User: The target is the DUF4156 domain-containing protein from Phycisphaerae: MRSFLAACTLAALSSCANPFLENYSGTRFPATEQAVILMEAPQDQSPIGRSAFIATQVLGDDEAIAAAQEVGANAVVWSKSYLNSTTDLTTRVQPVTSNTTTTIVGDVNAQVTTTQTDYQYIPETRTNHWWEYKAAFYRMPK

The starting antibody Fv, numbered sequentially along each chain: VH: QVQLVQSGAEVKKPGSSVKVSCKASGGSLSNYSIHWVRQAPGQGLEWIGRINPIIGATNYNQKFKGRATITADKSTSTAYMELSSLRSEDTAVYYCARLDILDDRGLDYWGQGTLVTVSS VL: QIQLTQSPSSLSASVGDRVTITCSASSSVWDIYWYQQKPGKAPKAWIYYTDKLASGVPSRFSGSGSGTDYTLTISSLQPEDFATYYCQQEYNLYLTFGGGTKVEIK

Here is the predicted structure of the unmutated complex.
């Protein structure tokens, strides 16, 4: 099994690679500026939506809060449960570049440089740790 | 739309094993877990365990530790539950049921059940 | 592991009666799920997330509760509601069921 996930470091996109948001199901409201983490589901409130998925990413409060803000929630409760690990056999491709400079016969001032790129295929193993994530999103009264 | 079809009834002797199959049709197994639940005659529901067919993750009720083995074959969309060292108290209807991880509404589809009778 | 205790274990009621079934958890849970099972049939998902009705479930059914104490209520019992009802919870990938409440129409 292979997973192709877009790297989202400092690209600063609002919807980039946040599985809580990508797997959101529920009502959306105008985005909020703040959201808090709840330690347990509120007793007297229904959530505006939920998210549930499995992933190898390590996610935390920051991702849950970002998803809450985007969907218009001001509070979120979330949890994760470890499922298992899987091991992929992959191949890393490493370029090896060489240059050859040849003097043309009969003309010591004429040179041709040839660049050749070869590829080295290196077998690797990769261990994936799978987690099941769940979240519930709320609009708590102030 | 989604159907879970189980293998037929079985009569087994104490000490033997049984393997019940559960084939999903009308959908794929990605994003679902398959659960096994049994019901002895006149009794309630008892959870045996689950499998996520894509990553192979399993979790078992401690009561069945070492006796139950849950597996899946992705190519046929079929899950299996094997129970070994059978005793008369293992006589029950065995159900498979599915849970949609992405839209968790509980065990939303159930197989028809497989009666396993353990008698000498 | 969290145990679920249902009460009563069985009951008889008349058509039109209000029926309440309770489910108590040994520890606080997020949500309770309810299933309806008729004799000789597999269970059916009935209520999810404590208070949401599954598709096709009549509006006379409702669920409520929080923490450790949960209920299923039938506001006006109908003949087709004769069944056994089970509550269920999940904690850390482990599922448990209540012992069931059998509802008989009399």
């Amino acid at each position: 099994m292979r997973s192709f996930l877009a790297a989202c470091t400092l690209a600063a996109l609002s919807s980039c690679a946040n599985p809580f948001l990508e797997n959101y199901s529920g009502t959306r409201f105008p985005a909020t500026e703040q959201a808090v983490i709840l330690m347990e589901a509120p007793q007297d409130q229904s959530p505006i939506g939920r998210s549930a998925f499995i992933a190898t990413q390590v996610l935390g409060d920051d991702e849950a809060i970002a998803a809450a803000q985007e969907v218009g929630a001001n509070a979120v409760v979330w949890s994760k449960s470890y499922l298992n690990s899987t091991t992929d056999l992959t191949t890393r491709v490493q370029p090896v570049t060489s240059n050859t400079t040849t003097t043309i016969v009969g003309d010591v001032n004429a040179q041709v440089t040839t660049t050749q790129t070869d590829y080295q295929y290196i077998p690797e193993t990769r261990t994936n740790h799978w987690w099941e994530y769940k979240a519930a999103f709320y609009r708590m009264p102030k | 739309q989604v159907q879970l079809v189980q293998s037929g009834a079985e009569v087994k002797k104490p000490g033997s094993s049984v393997k019940v199959s559960c084939k999903a049709s009308g959908g794929s197994l990605s994003n679902y877990s398959i659960h096994w639940v049994r019901q002895a005659p006149g009794q309630g529901l008892e959870w045996i365990g689950r499998i996520n067919p894509i990553i192979g993750a399993t979790n078992y009720n401690q009561k069945f530790k070492g006796r139950a083995t849950i597996t899946a074959d992705k190519s046929t969309s079929t899950a299996y539950m094997e129970l070994s060292s059978l005793r008369s108290e293992d006589t029950a209807v065995y159900y498979c049921a599915r849970l949609d991880i992405l839209d968790d509404r509980g065990l939303d589809y159930w197989g028809q059940g497989t009666l396993v009778t353990v008698s000498s | 592991q969290i145990q679920l205790t249902q009460s009563p274990s069985s009951l008889s009621a008349s058509v039109g009666d209000r029926v309440t079934i309770t489910c108590s958890a040994s520890s606080s849970v997020w949500d309770i799920y309810w299933y309806q099972q008729k004799p000789g049939k597999a269970p059916k998902a009935w209520i999810y997330y404590t208070d949401k009705l599954a598709s096709g479930v009549p509006s006379r059914f409702s669920g409520s509760g929080s923490g450790t104490d949960y209920t299923l209520t039938i506001s006006s019992l109908q003949p087709e509601d004769f069944a056994t009802y089970y509550c269920q919870q999940e904690y850390n990938l482990y599922l448990t069921f209540g012992g069931g409440t059998k509802v008989e129409i009399k």

Reply: Every structure, gain, loss and neutral effect here is a computational estimate, not a measurement.

User: In the first trial, does heavy I55F with light N92A strengthen predicted binding over the start?

Reply: No, predicted binding weakens. Heavy Ile55 packs against target Leu83 and Trp130, and light Asn92 hydrogen-bonds to target Ser81. Alanine cannot make that bond, but the variant has no reliable pose, so the cause is uncertain.

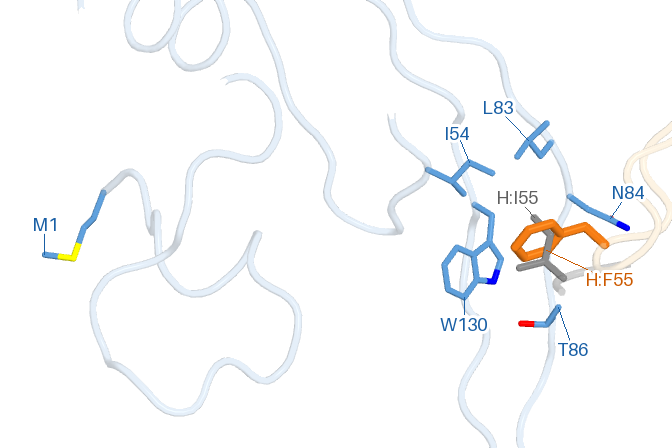
Heavy I55F, old side chain gray and new orange, with target Leu83, Asn84 and Trp130 in blue. Only one of the repeated predictions is pictured each time, with dashes for its possible hydrogen bonds; the description keeps to bonds found in a majority of the models.

User: Does light D51Q with light N92Y lose or gain predicted affinity?

Reply: It loses much predicted affinity. Light Asp51 has no steady contact to give up, while tyrosine may be too bulky beside target Ser81. No dependable pose confirms this.

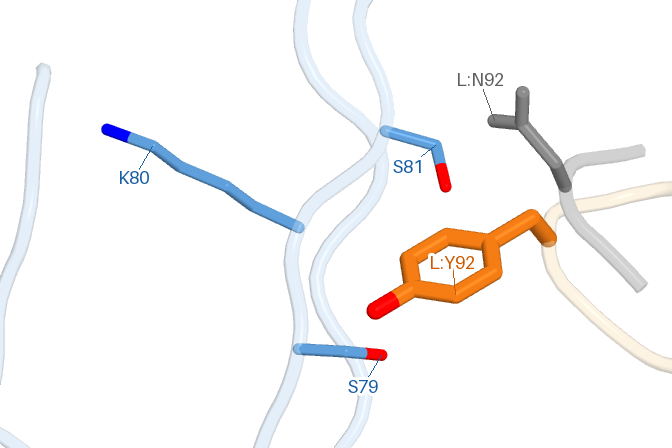
Light N92Y with target Ser79, Lys80 and Ser81.

User: Is heavy A57L with light D31K and Y49N neutral?

Reply: No, it is predicted to be very detrimental. Heavy Ala57 lies against target Leu83 and Asn84, while light Asp31 and Tyr49 engage target Arg50. The variant's placement is uncertain, but lysine plausibly turns Asp31's salt bridge into repulsion.

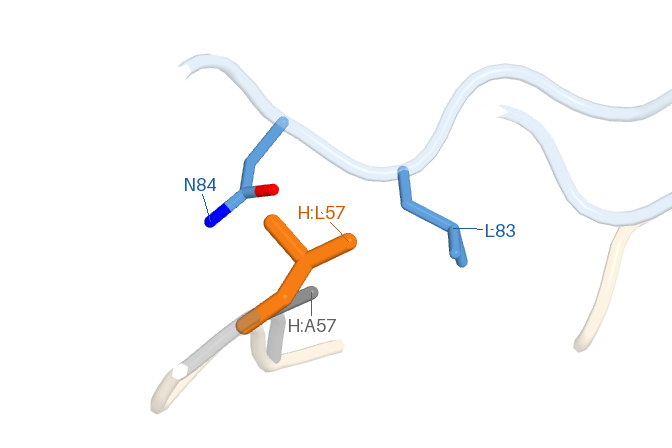
Heavy A57L, overlaid on the earlier design's pose, with target Leu83 and Asn84.

User: Does heavy R50K with light Y49Q and N92T bring stronger modelled binding?

Reply: Yes, modelled binding strengthens, making this the incumbent, the best so far. Light Gln49 rests against target Arg50 as tyrosine does. Heavy Lys50 gains only a glancing contact with target Glu132, and light Thr92 drops the hydrogen bond to target Ser81. These contacts don't explain the gain.

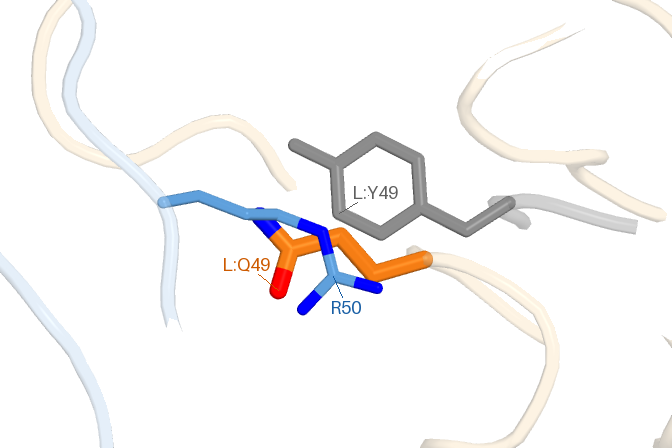
Light Y49Q with target Arg50.

User: Does adding heavy L29F, G56D and L102Y lose or gain predicted affinity?

Reply: It gains predicted affinity, and all three carry forward. Heavy Tyr102 keeps leucine's contact with target Phe53, perhaps benefiting from pairing two aromatic rings. Heavy Asp56 adds a backbone hydrogen bond to target Asn84, while heavy Phe29 makes no steady contact. No substitution earns credit alone.

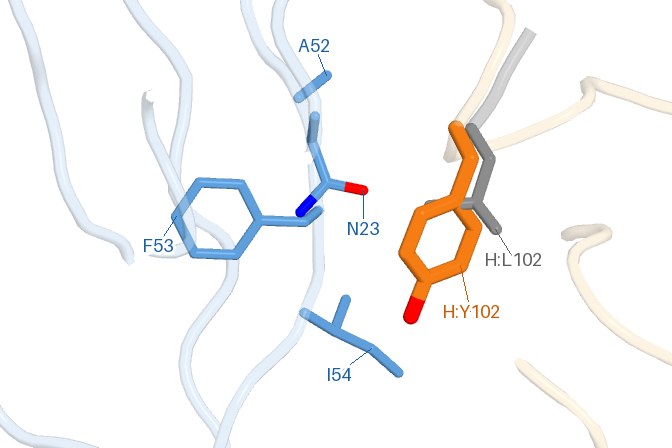
Heavy L102Y with target Ala52, Phe53 and Ile54.

User: Is heavy N52I with light T92N neutral?

Reply: No, it is predicted to be beneficial and becomes the incumbent. Heavy Asn52 only grazes target Ile54, whereas isoleucine packs against target Leu83, a likely hydrophobic match. Light Asn92 restores the hydrogen bond to target Ser81, and light Gln49 gains one to target Arg50.

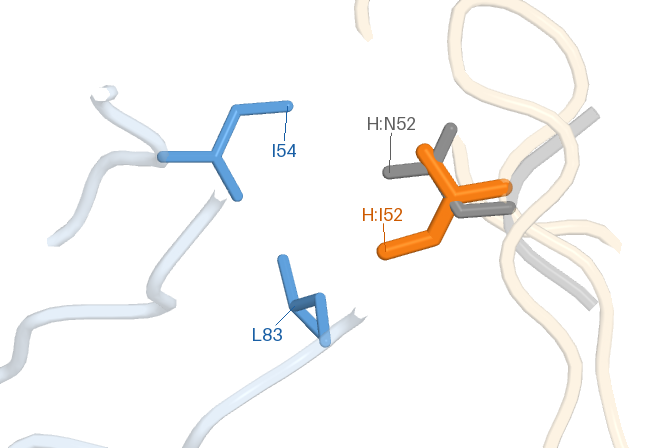
Heavy N52I with target Ile54 and Leu83.

User: Does heavy I101H with light Q49E and E90Q strengthen predicted binding over that incumbent?

Reply: No, predicted binding weakens greatly. Light Glu49 gains a salt bridge to target Arg50, but light Gln90 trades its bridge to target Lys134 for a backbone hydrogen bond. The more polar heavy His101 loses packing on target Phe53. The losses probably outweigh the new bridge.

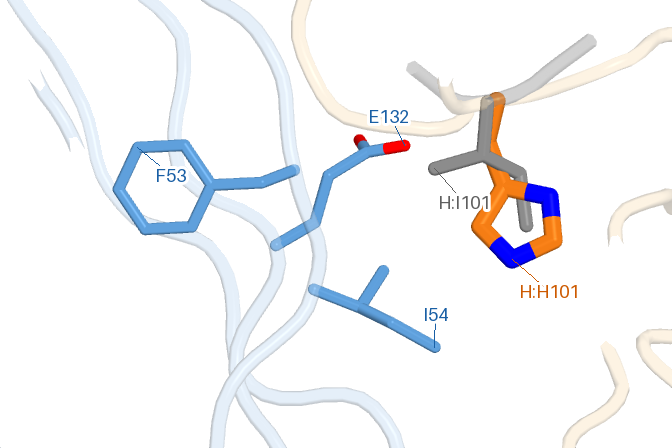
Heavy I101H with target Phe53, Ile54 and Glu132.

User: With heavy I52Y, I101W and Y102L, does computed affinity fall or rise?

Reply: Computed affinity falls. Heavy Tyr52 adds a hydrogen bond to target Glu132, and heavy Trp101 reaches target Ile54 as well as Phe53. However, heavy Leu102 slips off target Phe53, which may offset both.

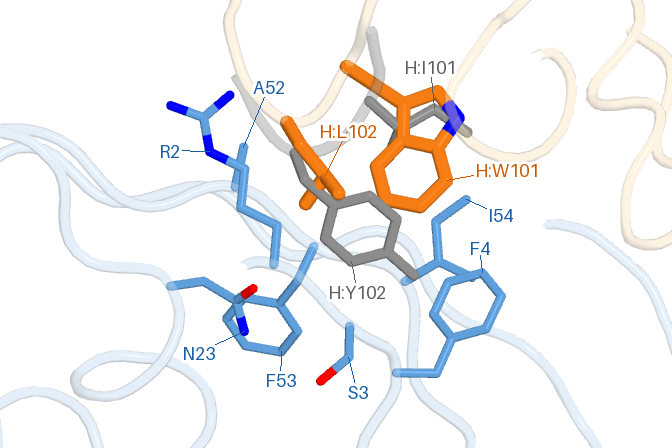
Heavy I101W and Y102L with target Ala52, Phe53 and Ile54.

User: Are heavy I55W and A57N with light E90L neutral?

Reply: No, they are predicted to be very detrimental. Uncharged light Leu90 cannot bridge to target Lys134. Heavy Trp55 leaves target Leu83 for Ile54, although heavy Asn57 hydrogen-bonds to that leucine's backbone. The pose shifts, possibly to accommodate tryptophan, and heavy Ile101 loses target Phe53.

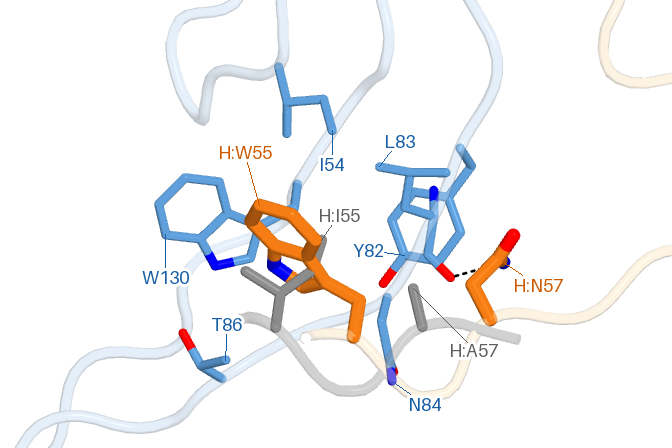
Heavy I55W and A57N with target Ile54, Leu83, Asn84 and Trp130.

User: Does heavy I55S with light W30A bring stronger predicted binding?

Reply: No; predicted binding roughly matches the incumbent, which stays. Heavy Ser55 retains target Asn84 and Trp130 but loses Leu83. Light Ala30 gives up tryptophan's broad packing, including target Val77, Trp78 and Ser79. New contacts from heavy Ile52 and Ile101 to target Ile54 may compensate.

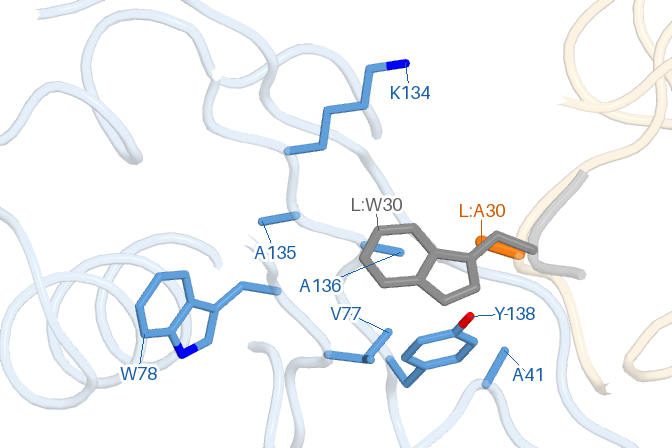
Light W30A with target Ala41, Val77, Trp78 and Lys134.

User: Does heavy I101W with light W30G and D51N lose or gain modelled affinity?

Reply: It loses much modelled affinity. Heavy Trp101 adds packing on target Ile54, light Asn51 loses a faint contact with target Ser46, and light Gly30 merely brushes target Ala41. Since the previous trial tolerates alanine there, lost tryptophan packing seems an incomplete explanation; glycine's flexibility or the other substitutions may contribute.

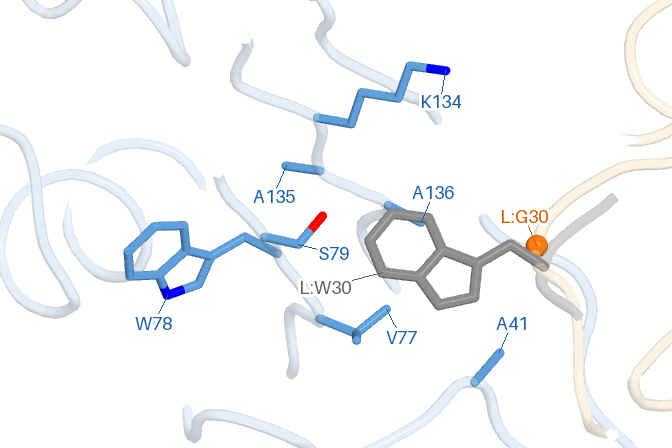
Light W30G with target Ala41, Val77, Trp78 and Ser79.

User: Is heavy I55N with light E90L and L93V neutral?

Reply: No, the predicted harm is large. Heavy Asn55 loses target Leu83, light Leu90 forfeits the bridge to target Lys134, and the shorter light Val93 scarcely reaches target Ser81, Leu83 and Glu132. A new bridge from heavy Lys50 to target Glu132 apparently cannot compensate.

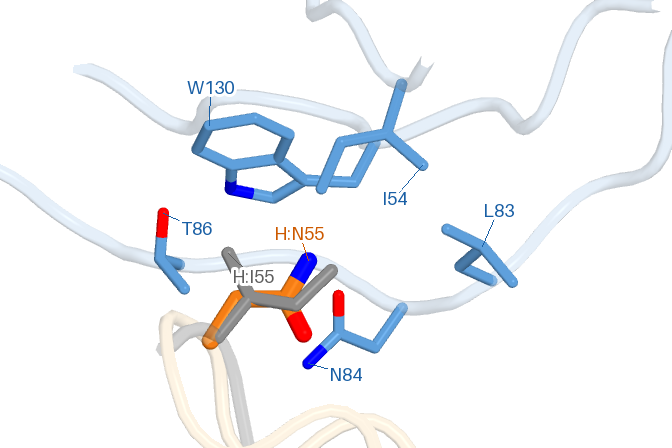
Heavy I55N with target Leu83, Asn84 and Trp130.

User: Do heavy K50A, I55E and I101V strengthen computed binding?

Reply: No, computed binding weakens sharply. Glutamate would put charge beside hydrophobic target Leu83 and Trp130, valine offers target Phe53 less surface, and alanine removes a positive charge near target Glu132. Without a trustworthy pose, these explanations remain guesses.

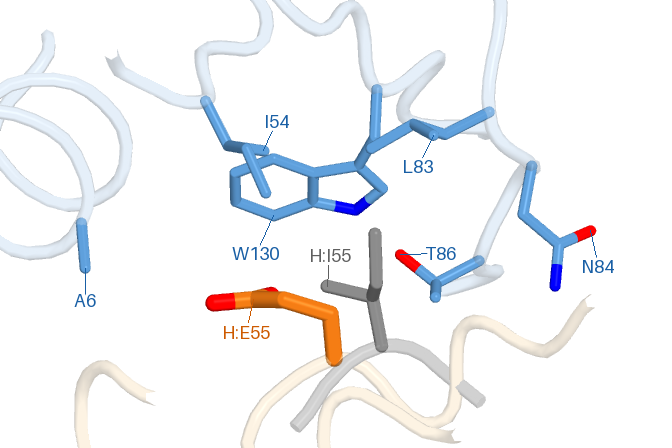
Heavy I55E with target Leu83, Asn84 and Trp130.

User: With light Q49D, N92L and L93N, is predicted affinity lost or gained?

Reply: Much predicted affinity is lost. Light Asp49 forms a salt bridge with target Arg50, and the hydrogen bond to target Ser81 passes from light position 92 to Asn93. Light Leu93's packing on target Ser81, Leu83 and Glu132 disappears, plausibly the greater cost.

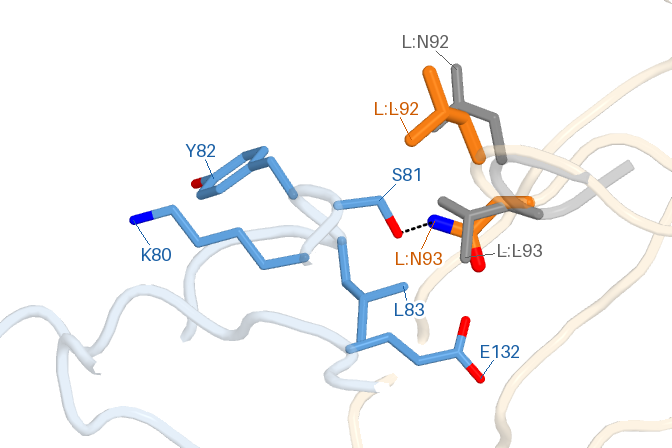
Light L93N and N92L with target Ser81, Leu83 and Glu132.

User: Are heavy D56N and Y102L with light E90D neutral?

Reply: No, they are predicted to be detrimental. Heavy Asn56 still skims target Asn84, heavy Leu102 contacts target Phe53, and light Asp90 keeps the bridge to target Lys134. The missing aromatic ring may matter, as may light Asn92's lost hydrogen bond to target Ser81.

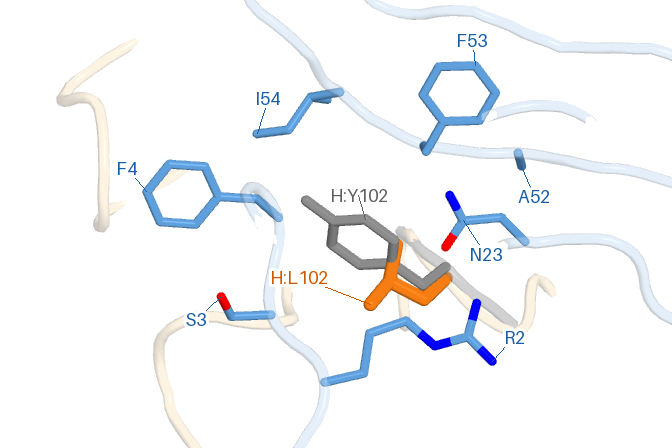
Heavy Y102L with target Arg2, Ser3 and Phe53.

User: Do heavy A57D and I101F with light Q49Y strengthen predicted binding?

Reply: No, predicted binding is far weaker. Heavy Phe101 packs on target Ile54 instead of Phe53. Heavy Asp57 keeps alanine's contacts but brings charge against target Leu83, while light Tyr49 still engages target Arg50. Either heavy substitution could be costly, but neither is isolated.

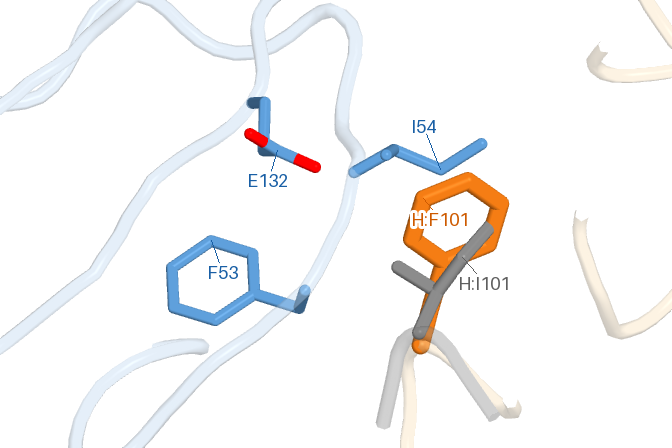
Heavy I101F with target Phe53, Ile54 and Glu132.

User: Which design ranks best overall?

Reply: The sixth trial's design, predicted to bind far better than the start. It carries heavy L29F, R50K, N52I, G56D and L102Y plus light Y49Q, with light Asn92 restored.

Its sequence: VH: QVQLVQSGAEVKKPGSSVKVSCKASGGSFSNYSIHWVRQAPGQGLEWIGKIIPIIDATNYNQKFKGRATITADKSTSTAYMELSSLRSEDTAVYYCARLDIYDDRGLDYWGQGTLVTVSS VL: QIQLTQSPSSLSASVGDRVTITCSASSSVWDIYWYQQKPGKAPKAWIYQTDKLASGVPSRFSGSGSGTDYTLTISSLQPEDFATYYCQQEYNLYLTFGGGTKVEIK

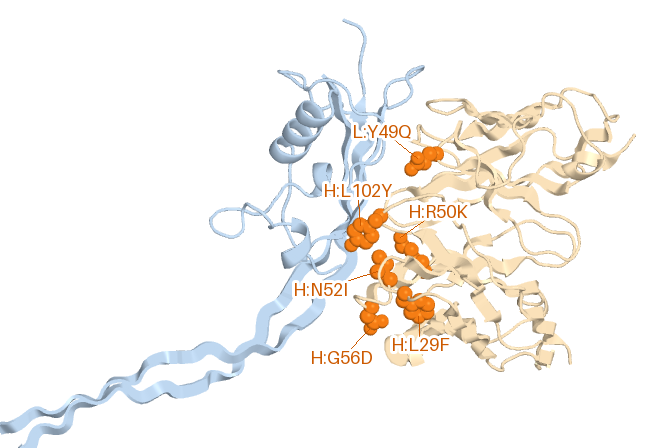
The final complex, target pale blue and binder pale orange, with side chains differing from the start as orange spheres.

User: What does this target want from a binder?

Reply: Substitutions come in groups, so individual preferences are inferred. The predictions favor hydrophobic packing around target Leu83 from heavy Ile52, Ile55 and a small Ala57, joined by light Leu93. Against target Phe53, they favor aliphatic heavy Ile101 and aromatic heavy Tyr102.

Among polar contacts, they favor acidic heavy Asp104 and light Glu90 at target Lys134, light Asp31 and neutral Gln49 at target Arg50, and light Asn92 hydrogen-bonding to target Ser81. Light Trp30 packs broadly but appears replaceable in at least one combination.

They disfavor combinations that replace heavy Ile101, enlarge heavy Ala57, remove light Glu90's charge, reverse light Asp31's, or make light Leu93 shorter or polar. An extra salt bridge elsewhere rescues none of the variants that gain one.